Researcher: A tyrosine on a strand of our target, a YmaF family protein from Clostridium, lies against the framework of the starting nanobody.

The target sequence is: MKQSQTNKRQTHNHEFQSSVDYVKDGEGMEHSHRIAGVTGPSIKDGQSHVHKVNIFIDTSSDHYHEISGTTVPALYINGRKHVHLLMGTTTYDDGHEHNYYLTTLVEDPTTMQKDNKY

The starting nanobody is: EVQLVESGGGLVQPGGSLRLSCAASGFSISDAIMGWFRQAPGQEREFVALISNINDATDYSDSARGRFTISRDNAKNTVYLQMNSLKPEDTGVYFCAALIIYSDDRDDYSLYWGQGTQVTVSS

Folding the sequences together gives this model.
């Protein structure tokens, strides 16, 4: 049996949920697409880290797009938890593309920290 | 109303320097993670630099590290990007960004962008 991960290489990833901006489809209807997924593993970037994303987004108005990219380095929101920004433009389809600017969830969303423990 | 206004762009020769400014209004930059991003024609917006609101920790893209310096002046509510040793590859529109943290307990934060300032490095 091989060790699949170490603290150095695969310590976490991030869930994200968002939507792309609204644009008109080929029939002039404003629409958006849902974004949901989990980033790839952490990738060392200087004294911080980044994550890659490559997913399909949902079907809306009889089409879909893909997003791919690399997050910005970790943004520590309270000294312990961090998030990442992911931004870009979807693939071009149905005569248009969408912009998106999203923030991931924190690195351990299944362990909710609802109180202000300091 | 949140606004970010970039200035300081211009035309410069390779090897030159520019200092970009981002004047913020409608919030205190001490409550936000501030950053600089850039976009060349036909390319996606890419990360350049960020500065933390908590401890002034900075981070840079590989292309910026060692040449660019992000800093802030909380009294002027302004963030700066000092760009040295400029290369033609640095040409693009530079955007200031703010991730304003309204409540970290509730994951209540929002991302805002400025309108950008043009930087052109031509040989």
């Amino acid at each position: 049996m091989k060790q699949s991960q170490t603290n150095k290489r695969q310590t976490h990833n991030h869930e994200f949920q968002s939507s792309v901006d609204y644009v008109k489809d080929g029939e002039g209807m404003e629409h958006s697409h849902r974004i949901a997924g989990v980033t790839g593993p952490s990738i060392k970037d200087g004294q911080s880290h980044v994550h890659k994303v490559n997913i399909f987004i949902d079907t809306s108005s009889d089409h879909y797009h893909e997003i791919s990219g690399t997050t910005v380095p970790a943004l520590y929101i309270n000294g312990r938890k961090h998030v990442h920004l992911l931004m870009g433009t979807t693939t071009y389809d149905d005569g248009h593309e969408h912009n998106y600017y999203l923030t991931t969830l924190v690195e351990d969303p299944t362990t909710m920290q609802k109180d202000n423990k300091y | 109303e949140v606004q970010l206004v970039e200035s300081g762009g211009g035309l410069v020769q390779p090897g030159g320097s520019l200092r970009l400014s981002c004047a913020a209004s409608g919030f205190s930059i001490s409550d936000a993670i501030m950053g600089w991003f850039r976009q060349a024609p036909g390319q996606e917006r890419e990360f350049v630099a960020l500065i933390s609101n908590i401890n002034d920790a900075t981070d840079y893209s590989d292309s910026a590290r060692g040449r660019f310096t992000i800093s802030r002046d909380n009294a002027k509510n302004t963030v700066y990007l000092q760009m040295n040793s400029l290369k033609p590859e640095d040409t693009g529109v530079y955007f200031c960004a703010a991730l304003i943290i309204y409540s970290d307990d509730r994951d209540d934060y929002s991302l805002y962008w400025g309108q950008g300032t043009q930087v052109t490095v031509s040989s």

How do they meet?

Modeller: That is the target's Tyr101, numbering each chain sequentially, without an antibody scheme. Along with target Val72, Pro73 and Met87, it meets the binder's framework residues Phe37, Arg45, Phe47 and Trp113. The binder's CDR loops reach target Leu75, Ile77, Asn78, Leu85, Thr103 and Thr104. All structures and shifts in binding here are computed predictions, unchecked by experiment. Each round is compared with the parent, the best design so far.

Researcher: What does Ile54Phe do in CDR2?

Modeller: It ranks about level, so the parent stays. Ile54 rests against target Asn78, and the larger ring also reaches target Gly79. Elsewhere, binder Leu111 loses contact with target Leu85.

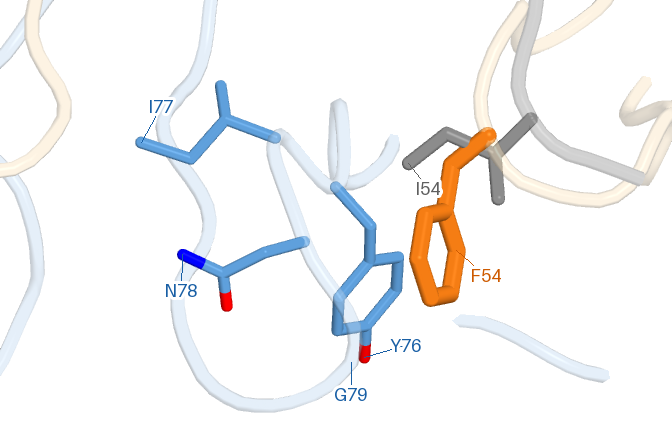
Ile54Phe near target Asn78 and Gly79, with the old side chain gray, the new one orange and target residues blue. The close-ups each come from a single predicted structure, whose polar contacts are dashed; the text follows the consensus of the predictions, so the two can differ.

Researcher: And Ile101Leu, in CDR3?

Modeller: That ranks lower and is dropped. The binder's Ile101 packs against target Ile77, while the variant has no reliable placement on the target. Both side chains are hydrophobic and equal in size, so the position of the branch may matter.

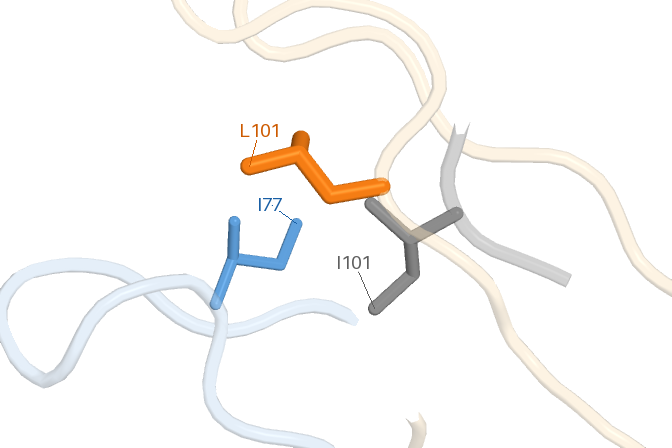
Ile101Leu beside target Ile77.

Researcher: What about Ser28Thr + Leu111Asn, in CDR1 and CDR3?

Modeller: The pair ranks far lower and is discarded. Ser28 has no consistent target contact, whereas Leu111 lies against target Leu85. The variant's pose is too uncertain to read, though a polar amide would plausibly suit that hydrophobic neighbour poorly.

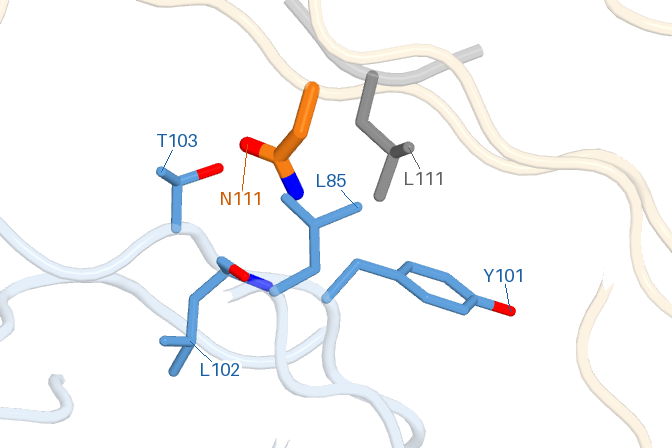
Leu111Asn among target Leu85, Tyr101, Leu102 and Thr103.

Researcher: How does Ser28Thr fare alone?

Modeller: Its rank is essentially unchanged, and it is not kept. Threonine makes no lasting target contact either, although binder Phe37 picks up target Leu85. This points to Leu111Asn as the likely cause of the previous drop.

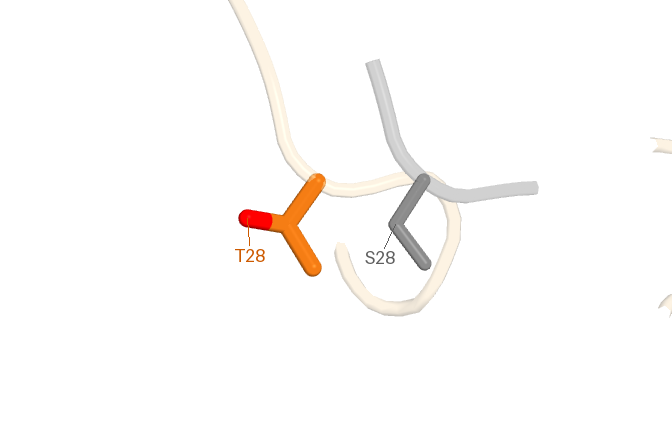
Ser28Thr, with no target residue close enough to draw.

Researcher: What happens with Asp59Arg + Asp107Tyr, in CDR2 and CDR3?

Modeller: They rank lower, and the parent stands. Asp59 touches target Pro73 and sits near the like charge of target Asp45, while Asp107 has no steady partner. Arginine might be expected to relieve that repulsion, but no dependable pose emerges, and neither mutation can be singled out.

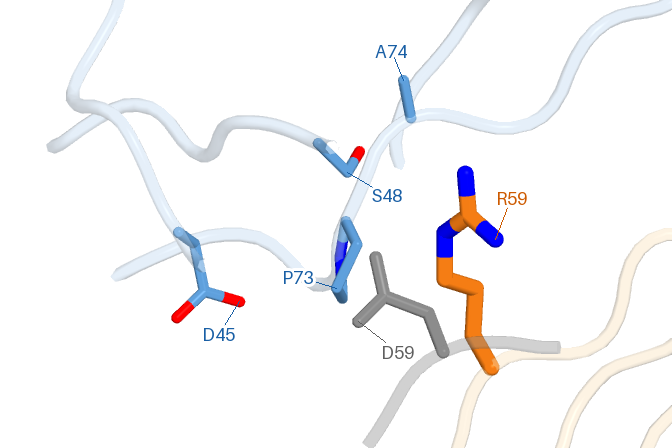
Asp59Arg near target Asp45, Ser48 and Pro73.

Researcher: And Leu50Tyr, in CDR2?

Modeller: It ranks higher and becomes the parent. Tyrosine keeps leucine's packing against target Leu75 and adds a hydrogen bond to the backbone of target Ala74. Binder Phe37 also gains target Leu85. A ring with a hydroxyl seems to suit this loop, which offers both hydrophobic side chains and accessible backbone.

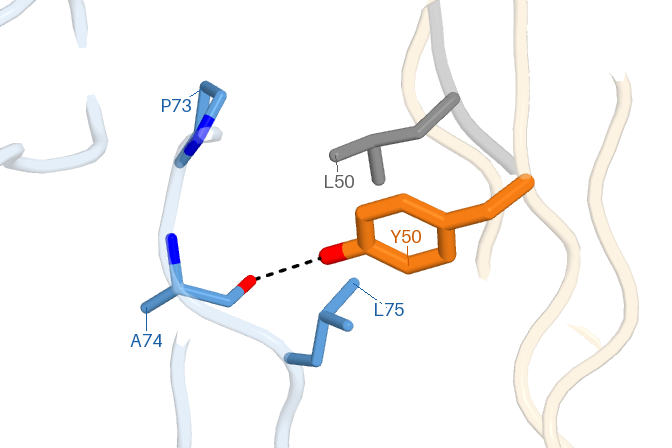
Leu50Tyr beside target Pro73, Ala74 and Leu75.

Researcher: What does Asp107Thr do on that parent?

Modeller: The design ranks lower, so aspartate stays. Neither side chain holds a steady target contact. Elsewhere, binder Arg45 gains a hydrogen bond to target Tyr101, and binder Tyr109 bonds to the backbone of target Thr103. However, Tyr109 leaves target Ile77, and binder Glu44 loses its bond to the backbone of target Thr89. These mixed changes do not clearly explain the drop.

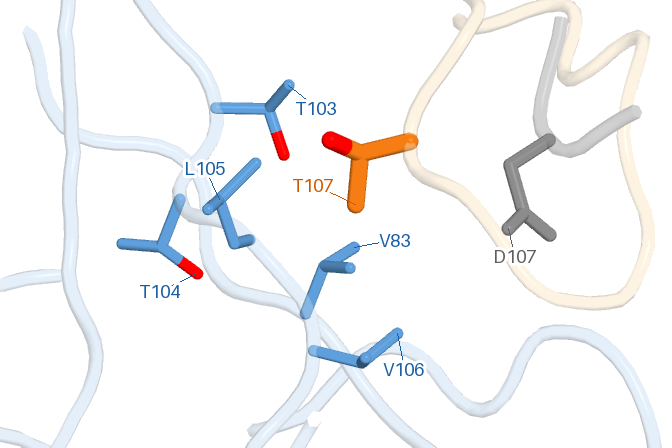
Asp107Thr near target Thr104, Leu105 and Val106, with the old binder laid onto the new pose.

Researcher: How about Asp59Phe + Leu99Ser, in CDR2 and CDR3?

Modeller: Together they rank far lower, and neither is kept. In the parent, Asp59 only grazes target Pro73, and Leu99 rests on target Thr103. The variant cannot be placed with confidence. A small polar serine may remove useful packing, but its effect is not separated from phenylalanine's.

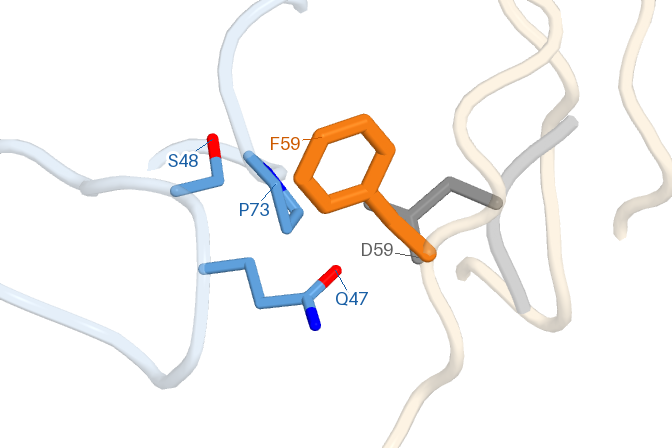
Asp59Phe near target Gln47, Ser48 and Pro73.

Researcher: What comes of Tyr50Val?

Modeller: A lower rank, so tyrosine remains. Valine still contacts target Leu75, but its side chain cannot hydrogen-bond to the backbone of target Ala74. That suggests hydrophobic contact supplies only part of tyrosine's advantage.

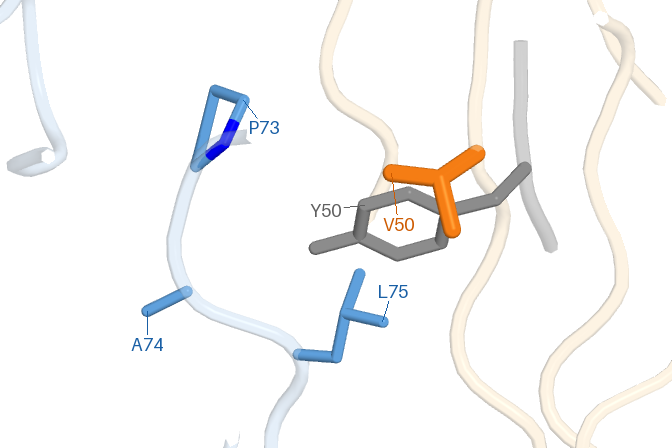
Tyr50Val beside target Pro73, Ala74 and Leu75.

Researcher: And Ile54Val?

Modeller: It ranks much like the parent, which stays. The shorter side chain gives up target Asn78, while binder Leu111 gains contact with target Tyr101. The Asn78 contact appears to count for little.

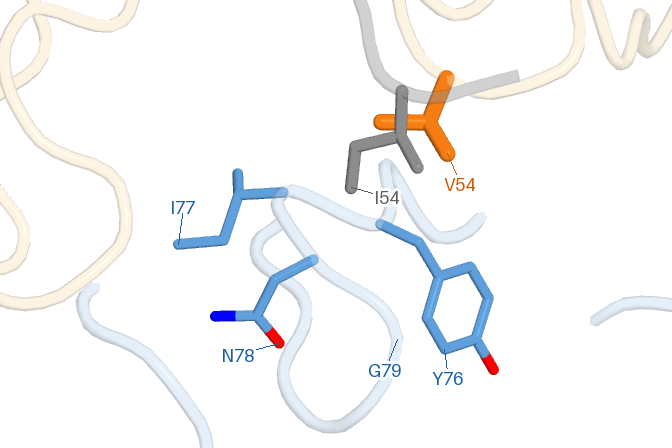
Ile54Val near target Ile77 and Asn78.

Researcher: Where does Asp59Trp land?

Modeller: About even with the parent, and it is not carried forward. A glancing contact with target Pro73 gives way to an equally light touch on target Ser48, and binder Glu44 loses its bond to the backbone of target Thr89. Tolerance of a large aromatic here makes Leu99Ser the likelier problem in the earlier pair, though tryptophan is not phenylalanine.

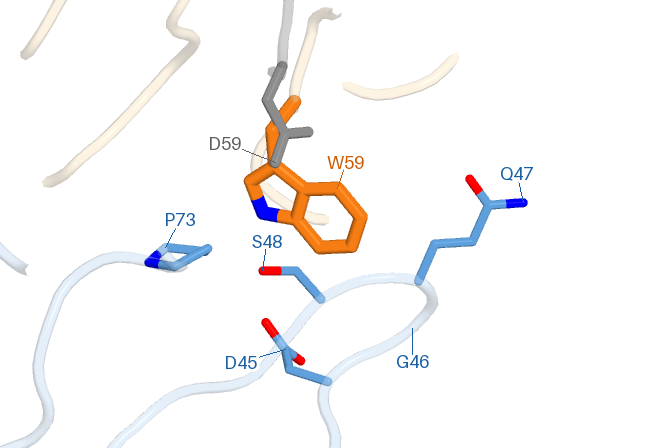
Asp59Trp near target Asp45, Ser48 and Pro73.

Researcher: What about Ile54Trp?

Modeller: The rank hardly moves, and isoleucine stays. Tryptophan covers target Ile77 as well as Asn78, and binder Ser52 gains a hydrogen bond to the backbone of target Tyr76. As with phenylalanine, extra contact here brings no clear predicted benefit.

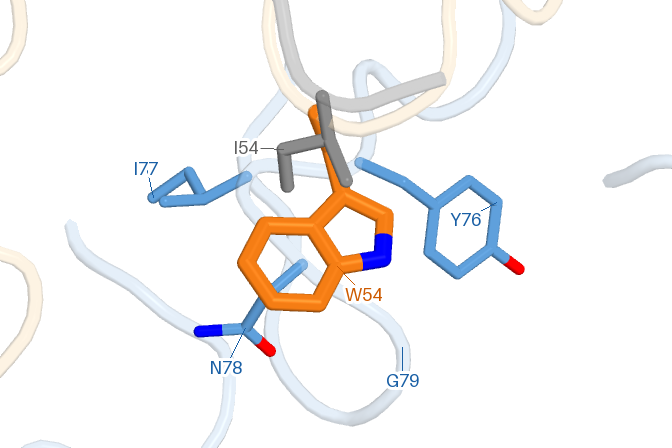
Ile54Trp near target Tyr76, Ile77 and Asn78.

Researcher: And Tyr50Asn?

Modeller: Asparagine ranks lower and is set aside. Tyrosine packs against target Leu75 and bonds to the backbone of target Ala74, whereas this variant has no trustworthy pose. Asparagine can form hydrogen bonds too, so tyrosine's reach and broad ring probably matter.

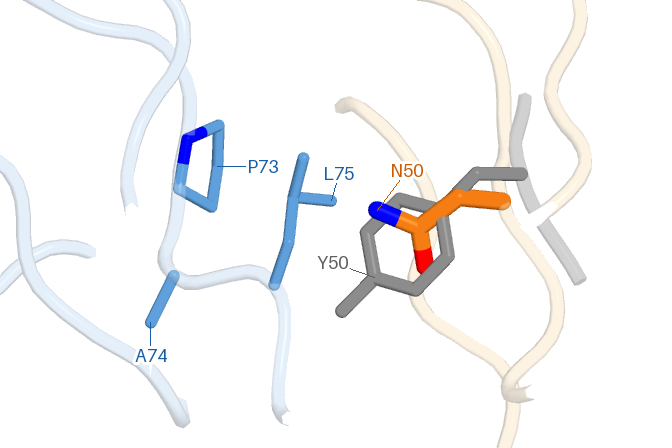
Tyr50Asn beside target Pro73, Ala74 and Leu75.

Researcher: What does Arg106Gly + Asp107Ser do in CDR3?

Modeller: This pair ranks far higher and becomes the parent. Neither old residue holds a steady target contact. Now Gly106 brushes target Val83, Thr104 and Val106, and Ser107 packs against target Leu105. Binder Asp105 gains a backbone-to-backbone hydrogen bond with target Val106, while binder Tyr109 bonds to the backbone of target Thr103 and leaves target Ile77. Smaller, uncharged residues may let the loop settle closer, but neither mutation can take the credit alone.

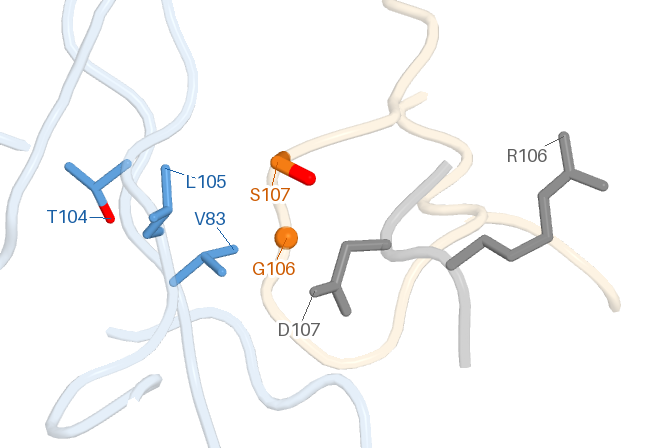
Arg106Gly + Asp107Ser near target Val83, Thr104 and Leu105, with the old binder laid onto the new pose.

Researcher: How does Gly106Val compare?

Modeller: It ranks higher and is carried forward. Glycine's faint contacts become hydrophobic packing against target Val83, which plausibly suits a compact nonpolar side chain. Binder Tyr50 trades contact with target Ala74 for a hydrogen bond to the backbone of target Tyr76. Binder Leu111 gains target Leu102, and binder Ile54 loses target Ile77.

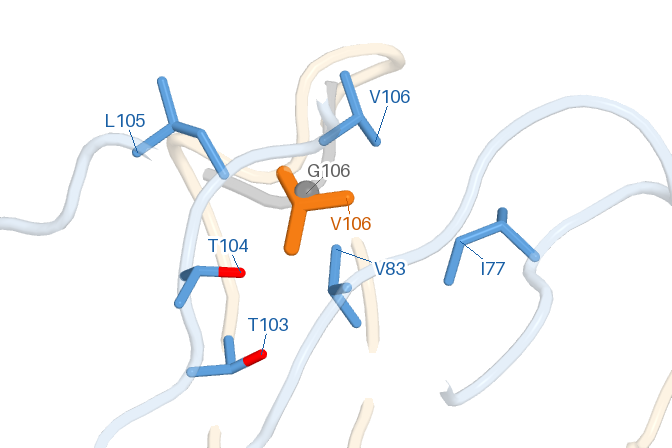
Gly106Val near target Val83, Thr104 and Val106.

Researcher: And Asp105Asn + Tyr109Arg, both in CDR3?

Modeller: They rank far lower, so the parent holds. Asn105 only skims target Val106, without Asp105's backbone hydrogen bond. Arg109 keeps tyrosine's packing and hydrogen bond at target Thr103 and reaches target Leu105, which binder Ser107 loses. Binder Tyr50 swaps its bond to target Tyr76 for contact with target Ala74, and binder Leu99 gains target Thr103. Since asparagine has the same backbone groups as aspartate, the lost pairing suggests a shifted loop, which either mutation could cause.

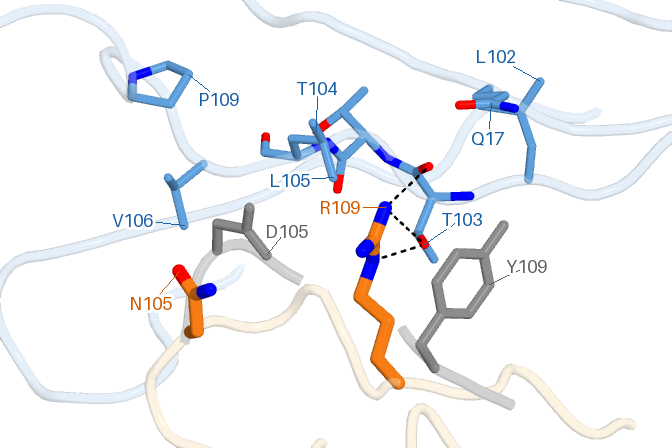
Asp105Asn + Tyr109Arg near target Thr103, Leu105 and Val106.

Researcher: What about Ile33Arg + Ile101Ala, in CDR1 and CDR3?

Modeller: That variant ranks far lower and is not kept. Both isoleucines lie against target Ile77 in the parent, and the new pose is unresolved. Adding charge while trimming a side chain probably disrupts this hydrophobic cluster, though each mutation's share is unknown.

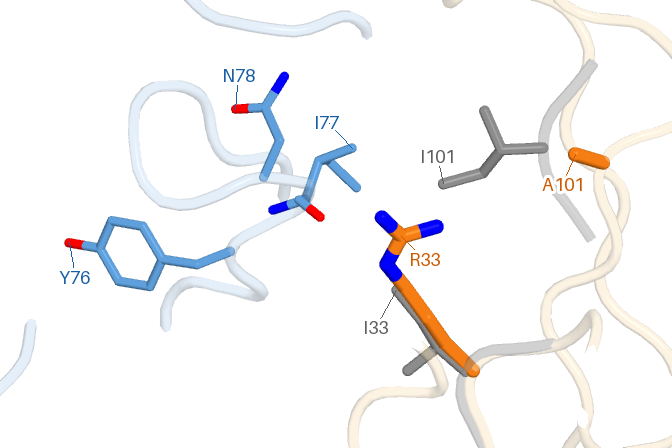
Ile33Arg + Ile101Ala near target Tyr76, Ile77 and Asn78, with the variant laid onto the earlier design's pose.

Researcher: Which design is best overall?

Modeller: The one carrying Leu50Tyr + Arg106Val + Asp107Ser. It ranks far higher than the start, and its interface is predicted with confidence.

Its sequence is: EVQLVESGGGLVQPGGSLRLSCAASGFSISDAIMGWFRQAPGQEREFVAYISNINDATDYSDSARGRFTISRDNAKNTVYLQMNSLKPEDTGVYFCAALIIYSDDVSDYSLYWGQGTQVTVSS

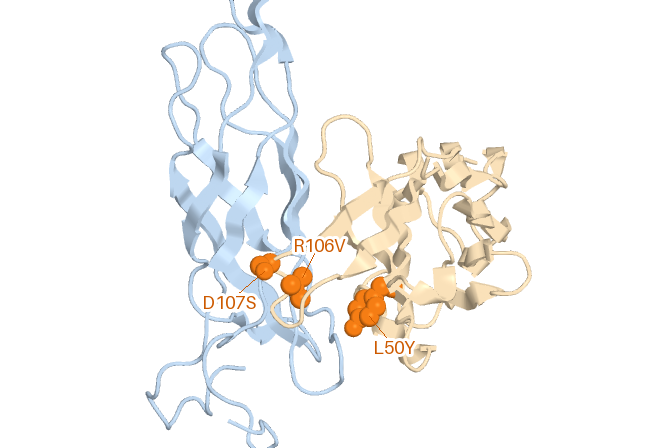
The whole final complex, with the target pale blue, the binder pale orange and side chains that differ from the start as orange spheres.

Researcher: So what does this target want from a binder?

Modeller: The predictions favor broad hydrophobic packing supported by hydrogen bonds to the target's backbone. The binder's framework Phe37, Arg45, Phe47 and Trp113 cover the surface around target Val72, Met87 and Tyr101, although no round varies them. They also favor the binder's Leu111 against target Leu85, and its Ile33 and Ile101 against target Ile77.

At binder position 50, tyrosine outranks leucine, valine and asparagine, probably because it both covers target Leu75 and reaches the nearby backbone. In CDR3, the favored arrangement puts a compact valine at 106 against target Val83 and a small serine at 107 against target Leu105, with the binder's Asp105 and Tyr109 bonding to target backbone.

Single mutations at binder positions 28, 54 and 59 make little predicted difference. The changes to avoid are reshaping binder Ile101, disturbing the CDR3 backbone pairing and, judging from paired mutations, putting polar or charged side chains at binder positions 33, 99 and 111.